Nanobody recognition of a helical face on ATP synthase subunit delta: single substitutions and their predicted effects

This site poses a mixed chemical problem. A greasy strip, lined by leucine, alanine, valine and tyrosine side chains, lies beside helix surfaces that carry several acids and a few lysines. A binder has to fill the strip with nonpolar groups and still offer suitable partners to the charged and polar residues around it. The target is the bacterial ATP synthase subunit delta, which helps connect the catalytic head of the enzyme to its membrane-embedded part. The binder is a nanobody, a single antibody domain that makes contact mainly through three loops, CDR1 to CDR3. Both the complexes and the binding outcomes described here are computed from models, not measured at the bench.

Target sequence: MKHKLRPKELTMALFSVSEKNQVLEEVRNALLSLSGLASTNSYFRLFFQSKKIAVDQKVDILNKLLGDQGHPLVNELVSYLNTSTALSDLKIISKLFDTMFKDNKNILSVHGTVAQNMTESEIESLRSSLGQLLGREMDITIDIDPSLIGGIKLRIDNTFLDASIQNQLQSLHSKLLQT

Starting binder sequence: DVQLVESGGGLVQAGGSLRLSCAASGFISNVRGDYWGRQAPGKGREWVSGIRTKTGAPAYASSVKGRFTISRDNAKNTLYLQMNNLKPEDTALYYCVKLAPPDSGGDDSDLFKLYWGQGTQVTVSS

Computed backbone of the complex, before any changes:
């Protein structure tokens, strides 16, 4: 390697090569799987941070361990990470790639908070209504806050939001409260 | 210039075998690995199998593990995929891929470069 790239630079380069080769979704899914392991499995974290395991051995192990839940581009990316910051770098890379993917596919991230659990049918109805209202595909997550008296709170996480989108969301919110 | 040319595809009945070859011409410095991918009609590109240059370690997608075997002849600069117990779901255009860092100096905006072959069709009839 010529020099160490920062997590943002690594993410942009990975996104560029993934887009050029039409594997954005596959690479995104592999990053989510890898960062998911990093967040939930203490043995994986010990392996990933280990100074005793050579970087090429880590890539070999990832290829064998992950199979089709991984991707060769993602596993080779590990060779560019500094061992001391690899876990935090992976988290940054995975999050930024996901944001860039959603922007590339024109997908809005919507976070809703409700007083009681929604059925899958209710979530799909909300997704469809928002999609038709905003003309965009939605990635919806729902959290439960029993302290809410009723209704639903909606939040858009994408940083670009214009006034017409805000007005449409307010109108939808008002309609949901009437029922 | 670099060219990858696949061969060995064809029509075969379920349960049959095929051996794919990928001959490479031209020079690519610092190849990290050789891979087989495939694309069925209406589907995206799937990773199938790979072999890393430095270690020779093979890896497989779960859908082909135990049935497919990747190998590489470094002297002939040729990549192989032995496909046994073929299923109709294996029907796809199969292509080889080489993964390498970019060659240029200066500002390095690309992390990897992928070299693709044209592909060889594999059709598995029931």

Residues are numbered sequentially along each chain as shown, not by an antibody scheme. On the target, the greasy strip includes Leu10, Ala13, Leu14, Val17, Leu73, Leu77 and Tyr80, and the nearby acids include Asp56, Asp60 and Glu76. In the starting binder, CDR3 residues Leu111, Phe112 and Leu114 cover much of the strip. CDR2 residue Arg52 forms salt bridges with Asp56, Asp60 and Glu76, and CDR1 contributes Arg32 and Tyr35. This design is the first incumbent. Each candidate below is the incumbent of the moment plus one substitution.

1. Candidate 1 carries Y35L in CDR1. In the incumbent, binder Tyr35 rests against target Pro72. Binding verdict for Y35L in the binder: predicted to worsen, so the incumbent stays. Leu35 still meets Pro72, so the contact survives in name. The likely loss is the broad aromatic face of tyrosine, which a smaller aliphatic chain cannot replace against proline.

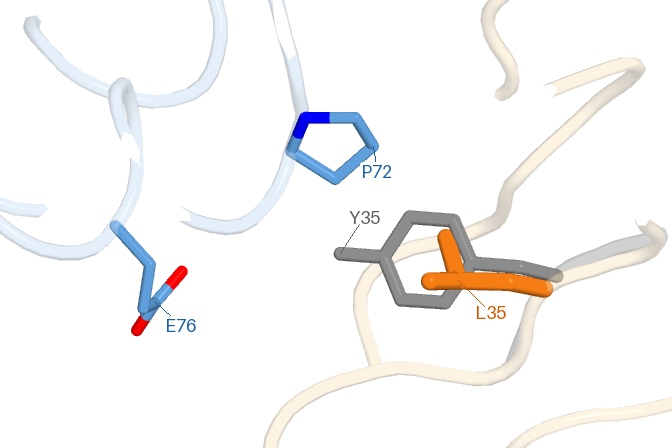
Close-up of Y35L with target residues Pro72 and Glu76; the old side chain is gray, the new one orange and the target's residues blue. Here and below, any dashes link polar atoms that lie close in one sampled model; the description keeps to bonds found in a majority of the models.

2. Candidate 2 carries L114F, near the end of CDR3. Binder Leu114 sits against target Asn21 and Leu73. The binder bearing L114F is predicted to underperform the incumbent, which is retained. Phe114 touches the same two residues, so the contacts themselves do not explain the drop. The greater bulk of the ring may simply fit less well here.

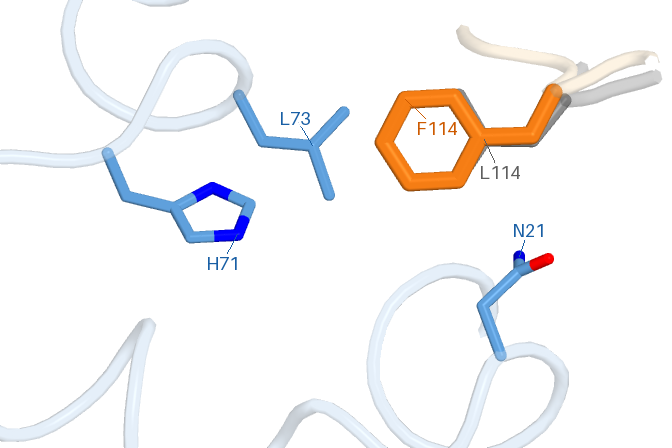
Close-up of L114F with target residues Asn21, His71 and Leu73.

3. Candidate 3 carries L111N in CDR3. Binder Leu111 lies against target Leu10, Ala13 and Tyr80, and its backbone hydrogen-bonds to Tyr80. What L111N does to binding, according to the prediction, is weaken it, and the incumbent stands. Asn111 keeps only a slight contact with Ala13. Nearby, binder Asp110 loses its salt bridge with target Lys20, and binder Phe112 leaves Leu73 and Glu76 but reaches Ala13. A polar amide is probably a poor match for this nonpolar patch.

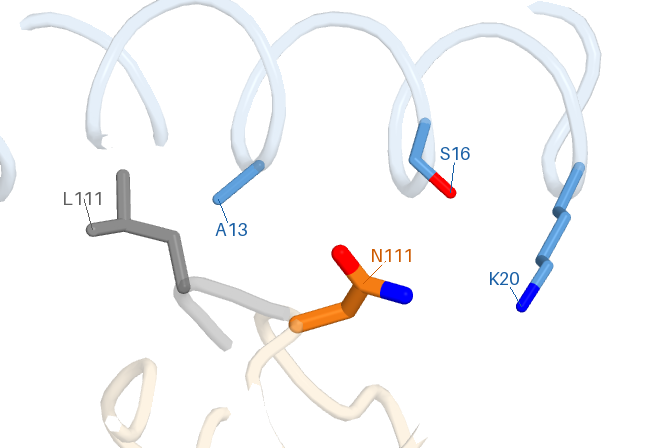
Close-up of L111N with target residues Ala13, Ser16 and Lys20, the old binder laid onto the new pose.

4. Candidate 4 returns to position 114 with L114I. The leucine it replaces touches target Asn21 and Leu73. As long as L114I is included, the binder is predicted to track the incumbent closely; with no gain, the substitution is not kept. Ile114 holds both contacts and adds Val17, while binder Leu111 also reaches Leu14. Isoleucine is as greasy as leucine and nearly the same size, which probably explains the even result.

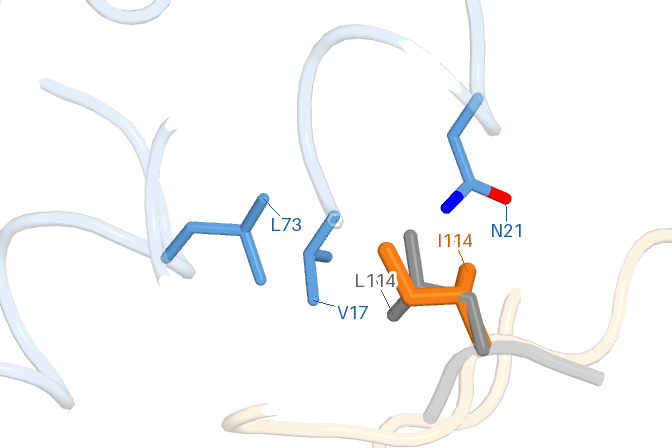
Close-up of L114I with target residues Val17, Asn21 and Leu73.

5. Candidate 5 carries L111I. The leucine at this CDR3 position touches target Leu10, Ala13 and Tyr80 and makes a backbone hydrogen bond to Tyr80. Under L111I, predicted affinity for the target goes up, and this design becomes the new incumbent. In the model, Ile111 meets only Ala13, whereas binder Trp47 gains a hydrogen bond to the backbone of target Gly70 and a contact with His71. Fewer contacts at the substituted position do not account for the gain, and its cause remains open.

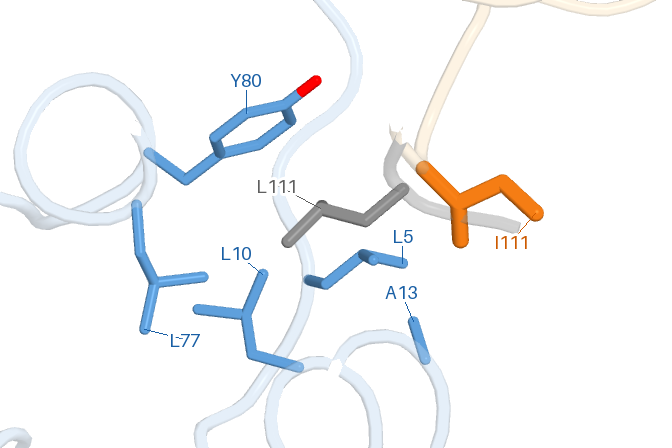
Close-up of L111I with target residues Leu5, Leu10, Ala13, Leu77 and Tyr80.

6. Candidate 6 adds D108S to the incumbent with Ile111. Binder Asp108 is in CDR3 but has no lasting contact with the target. Binding verdict for D108S in the binder: predicted to hold steady, so the incumbent is unchanged. Ser108 makes no lasting contact either. Removing a negative charge here appears to cost nothing, as might be expected of a side chain that does not take part in the interface.

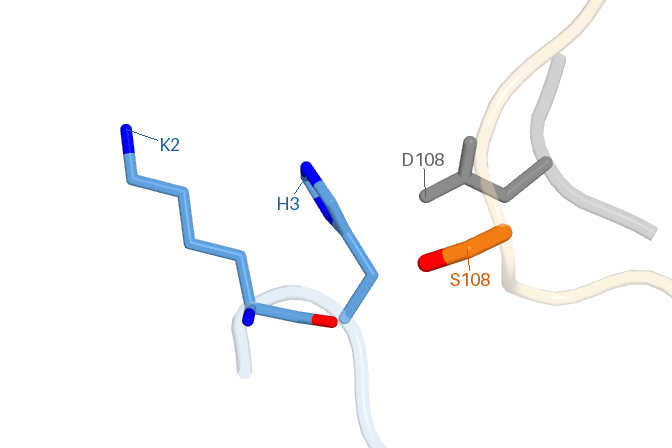
Close-up of D108S with target residues Lys2 and His3.

7. Candidate 7 carries F112S in CDR3. Binder Phe112 is buried among target Leu73, Glu76, Leu77 and Tyr80. The binder bearing F112S is predicted to fall far short of the incumbent, and the substitution is dropped. Ser112 has only faint contact with Val17 and Leu73, and the whole binder settles differently on the target. Binder Arg32 loses its hydrogen bond to Ser79, and Trp47 loses Gly70 and His71. Serine is small and polar, so it probably leaves the greasy pocket unfilled.

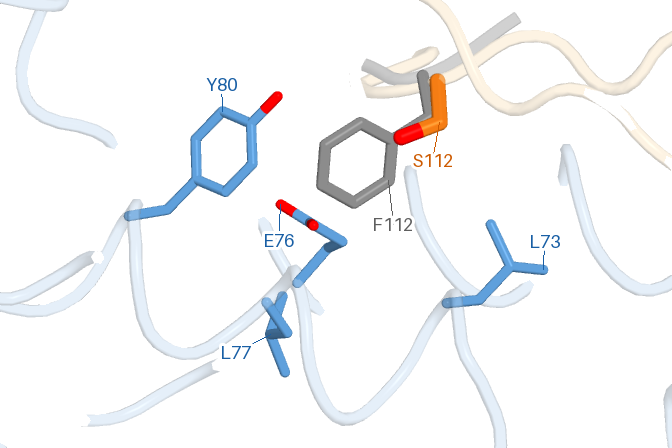
Close-up of F112S with target residues Leu73, Glu76, Leu77 and Tyr80.

8. Candidate 8 carries A59Q, at the end of CDR2. Binder Ala59 makes a small contact with target Asn63. What A59Q does to predicted binding is weaken it, and the incumbent remains. Gln59 keeps the contact with Asn63 and adds a hydrogen bond to it, so the visible contacts point the wrong way. One possibility is that the longer side chain is too large for this close approach.

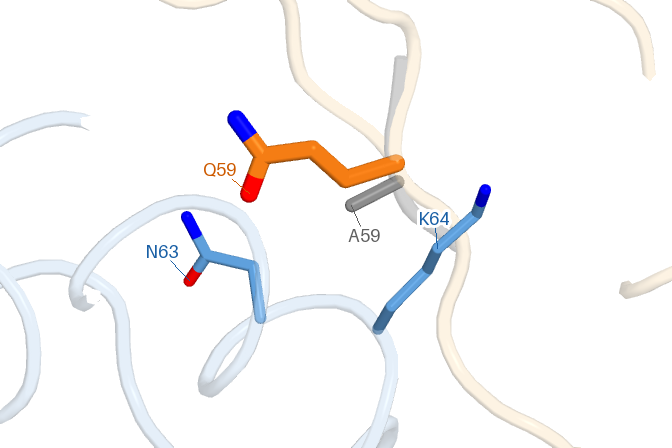
Close-up of A59Q with target residues Asn63 and Lys64.

9. Candidate 9 carries R52Y in CDR2. Binder Arg52 forms salt bridges with target Asp56, Asp60 and Glu76, hydrogen-bonds to the backbone of Asp56 and lies against Val59. As long as R52Y is included, the binder is expected to underperform the incumbent by a wide margin, so Arg52 is kept. Tyr52 touches Asp56, Val59 and Asp60 and hydrogen-bonds to Asp56, while binder Arg32 picks up a salt bridge with Asp56. The likely cost is the positive charge, which tyrosine cannot supply to three acids.

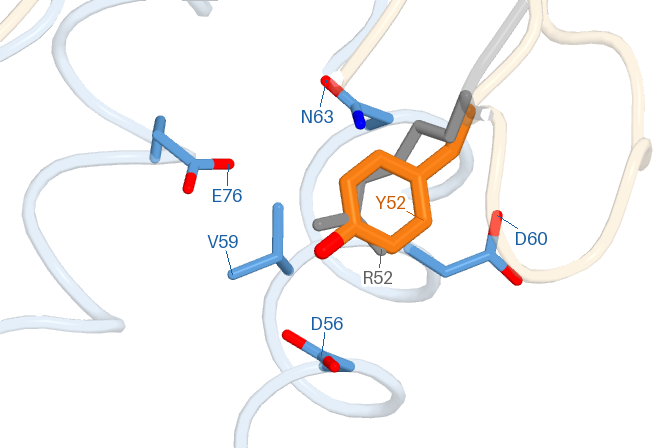
Close-up of R52Y with target residues Asp56, Val59, Asp60, Asn63 and Glu76.

10. Candidate 10 carries I111M. In the incumbent, binder Ile111 touches target Ala13. Under I111M, predicted affinity for the target goes down sharply, and Ile111 stays. Met111 actually meets more of the target, namely Leu14, Leu77 and Tyr80, with a backbone hydrogen bond to Tyr80. The contacts therefore do not explain the loss. Methionine is nonpolar too, so greasiness alone is evidently not enough at this position; its longer, more flexible chain may be a drawback.

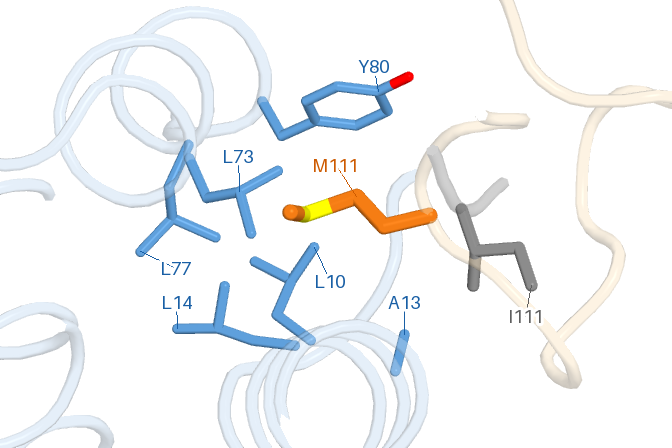
Close-up of I111M with target residues Leu10, Ala13, Leu14, Leu73, Leu77 and Tyr80.

11. Candidate 11 carries A59D, a second substitution tried at this CDR2 position. The alanine touches target Asn63. Binding verdict for A59D in the binder: predicted to worsen greatly, and the incumbent holds. Asp59 touches Asn63 and Lys64 and hydrogen-bonds to the backbone of Lys64, yet these additions do not rescue it. An added negative charge close to the target's acidic Asp60 is a plausible penalty.

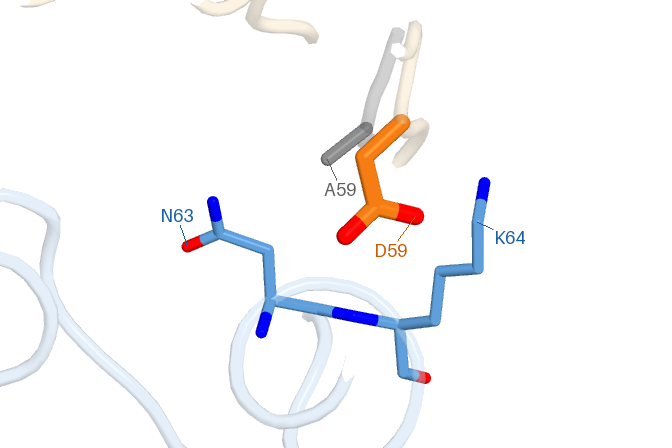
Close-up of A59D with target residues Asn63 and Lys64.

12. Candidate 12 carries R32L in CDR1. Binder Arg32 has a salt bridge with target Glu76 and a hydrogen bond to Ser79. The binder bearing R32L is predicted to outperform the incumbent and takes its place, now with both Ile111 and Leu32. Leu32 only rests against Glu76. Elsewhere, binder Arg45 gains a salt bridge with Glu26 and a hydrogen bond to the backbone of Gln22, and Trp47 reaches Asp68 but loses Gly70 and His71. Binder Ser62 also loses its hydrogen bond to Asp68. The new contacts of Arg45 may offset the charge pairing given up at position 32, though the model does not prove it.

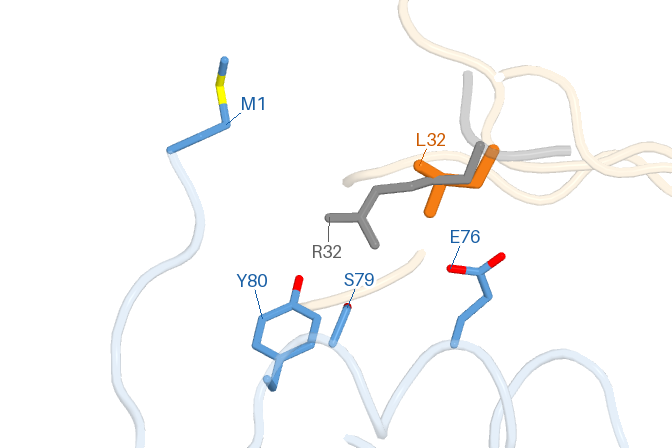
Close-up of R32L with target residues Met1, Glu76, Ser79 and Tyr80.

13. Candidate 13 carries I111W. In the updated incumbent, binder Ile111 touches target Ala13 and Tyr80 and makes a backbone hydrogen bond to Tyr80. What I111W does to predicted binding is weaken it severely, so Ile111 is retained. Trp111 spreads over Leu10, Ala13, Leu14, Leu77 and Tyr80, but the backbone hydrogen bond is gone and binder Phe112 loses Leu77. The large ring system is probably too bulky, despite its many contacts.

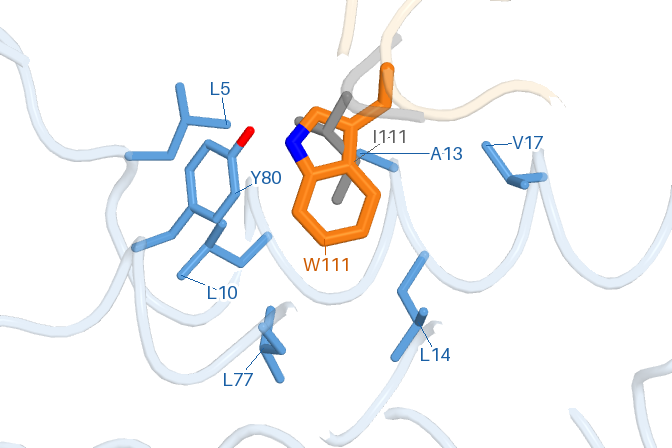
Close-up of I111W with target residues Leu5, Leu10, Ala13, Leu14, Val17, Leu77 and Tyr80.

14. Candidate 14 carries P101R in CDR3. Binder Pro101 has no lasting contact with the target. As long as P101R is included, the binder is predicted to outbind the incumbent, and it becomes the new one, with Leu32, Arg101 and Ile111 together. Arg101 hydrogen-bonds to target Ser79 and Tyr80, and binder Ala59 also reaches Lys64. The likely reason is that a long polar side chain finds partners that proline could not engage.

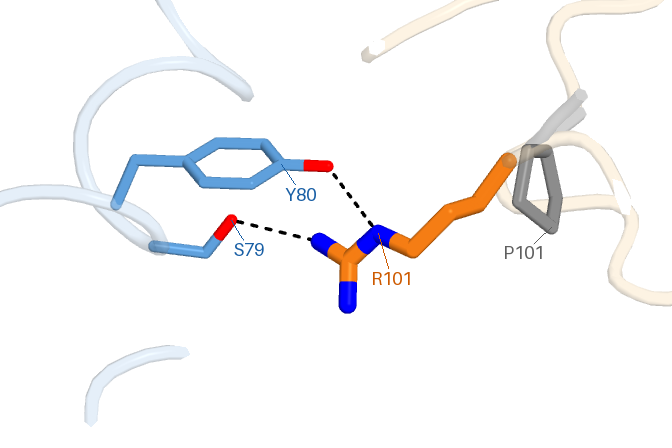
Close-up of P101R with target residues Ser79 and Tyr80.

15. Candidate 15 carries Y35N, returning to the CDR1 tyrosine that rests against target Pro72. Under Y35N, predicted affinity for the target drops steeply, and Tyr35 is kept. Asn35 has no lasting contact with the target, and the binder takes up a different placement. Asparagine is small and polar, so it probably cannot replace the tyrosine ring beside proline.

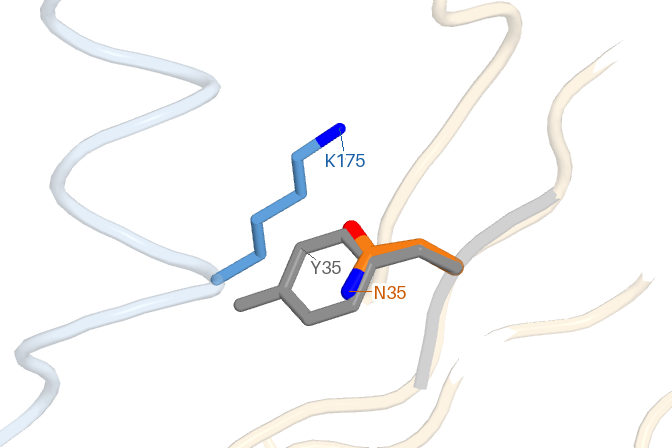
Close-up of Y35N with target residue Lys175, the old binder laid onto the new pose.

16. Candidate 16 carries F112Y, which keeps an aromatic ring in CDR3 and adds a hydroxyl group. Binder Phe112 is surrounded by target Leu73, Glu76, Leu77 and Tyr80. Binding verdict for F112Y in the binder: predicted to be far worse, and the incumbent stays. The model gives no trustworthy placement for this variant, so its contacts cannot be read. The added polar group may be unwelcome in a largely greasy pocket, but that is only an inference.

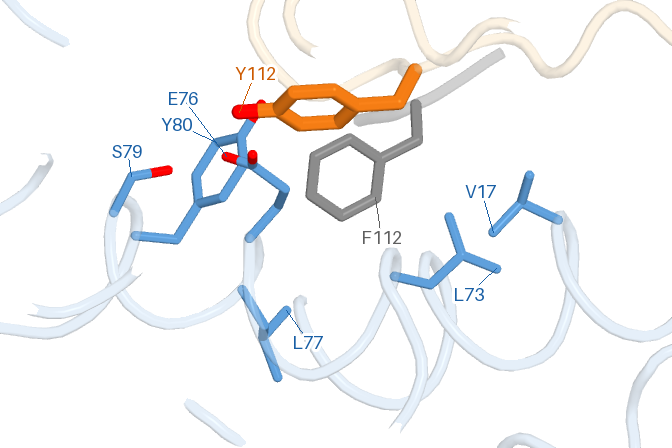
Close-up of F112Y with target residues Val17, Leu73, Glu76, Leu77, Ser79 and Tyr80, the variant laid onto the earlier design's pose.

17. Candidate 17 carries D110H in CDR3. Binder Asp110 has only a marginal contact with target Lys20. The binder bearing D110H is predicted to perform like the incumbent, so the substitution is not adopted. His110 has no lasting contact with the target. The acid's pairing with Lys20 was already weak in this design, which probably explains why losing it matters little.

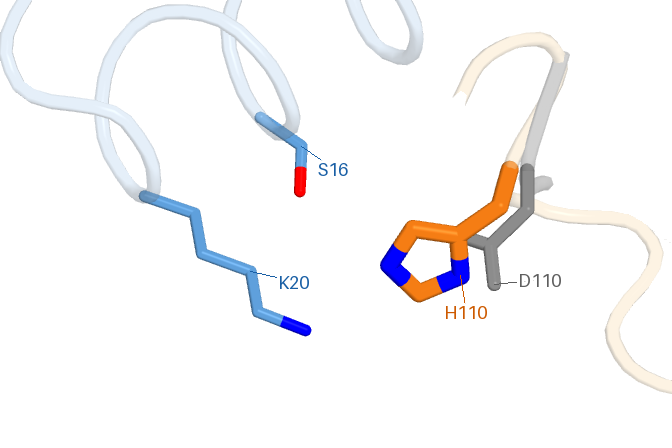
Close-up of D110H with target residues Ser16 and Lys20.

The overall best is candidate 14, which differs from the starting design by R32L, P101R and L111I. It is predicted to bind far better than the start, and its modelled interface is confident.

Best binder sequence: DVQLVESGGGLVQAGGSLRLSCAASGFISNVLGDYWGRQAPGKGREWVSGIRTKTGAPAYASSVKGRFTISRDNAKNTLYLQMNNLKPEDTALYYCVKLARPDSGGDDSDIFKLYWGQGTQVTVSS

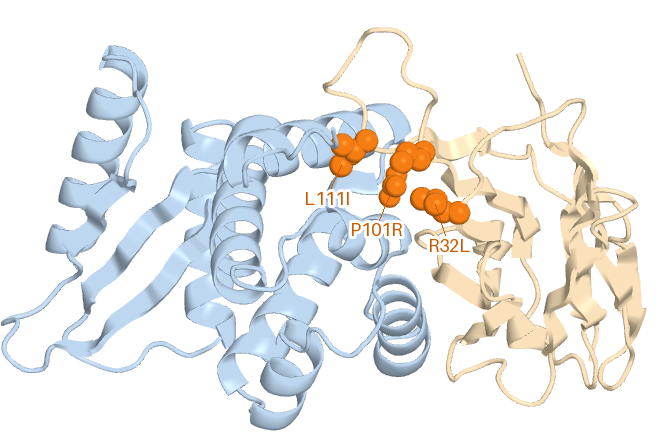
The whole final complex, with the target pale blue, the binder pale orange and the side chains that differ from the start shown as orange spheres.

What this target wants from a binder, so far as the predictions favor anything, is a well-fitted greasy core with charge placed around it. Position 112 carries much of that core and favors phenylalanine; serine and even tyrosine are predicted to be far worse. Position 111 favors isoleucine over leucine, while asparagine, methionine and tryptophan all lose. It is therefore best kept aliphatic and compact, and more contacts there do not mean better predicted binding. Position 114 accepts leucine or isoleucine about equally but not phenylalanine.

Around the core, position 35 favors tyrosine against Pro72, and position 52 favors arginine facing Asp56, Asp60 and Glu76. Position 59 favors small alanine, since both glutamine and aspartate lose despite new hydrogen bonds. At position 101, arginine improves on proline by reaching Ser79 and Tyr80. At position 32, leucine improves on arginine, a reminder that a visible salt bridge is not always worth keeping. Positions 108 and 110 tolerate the single changes tried and appear to matter little.

The predictions advise against polar or oversized side chains in the greasy strip, against losing the positive charge at position 52, and against enlarging position 59. Other contacts in the best design, such as those of binder Arg45, Trp47, Lys54 and Leu99, were never varied, so their importance remains untested.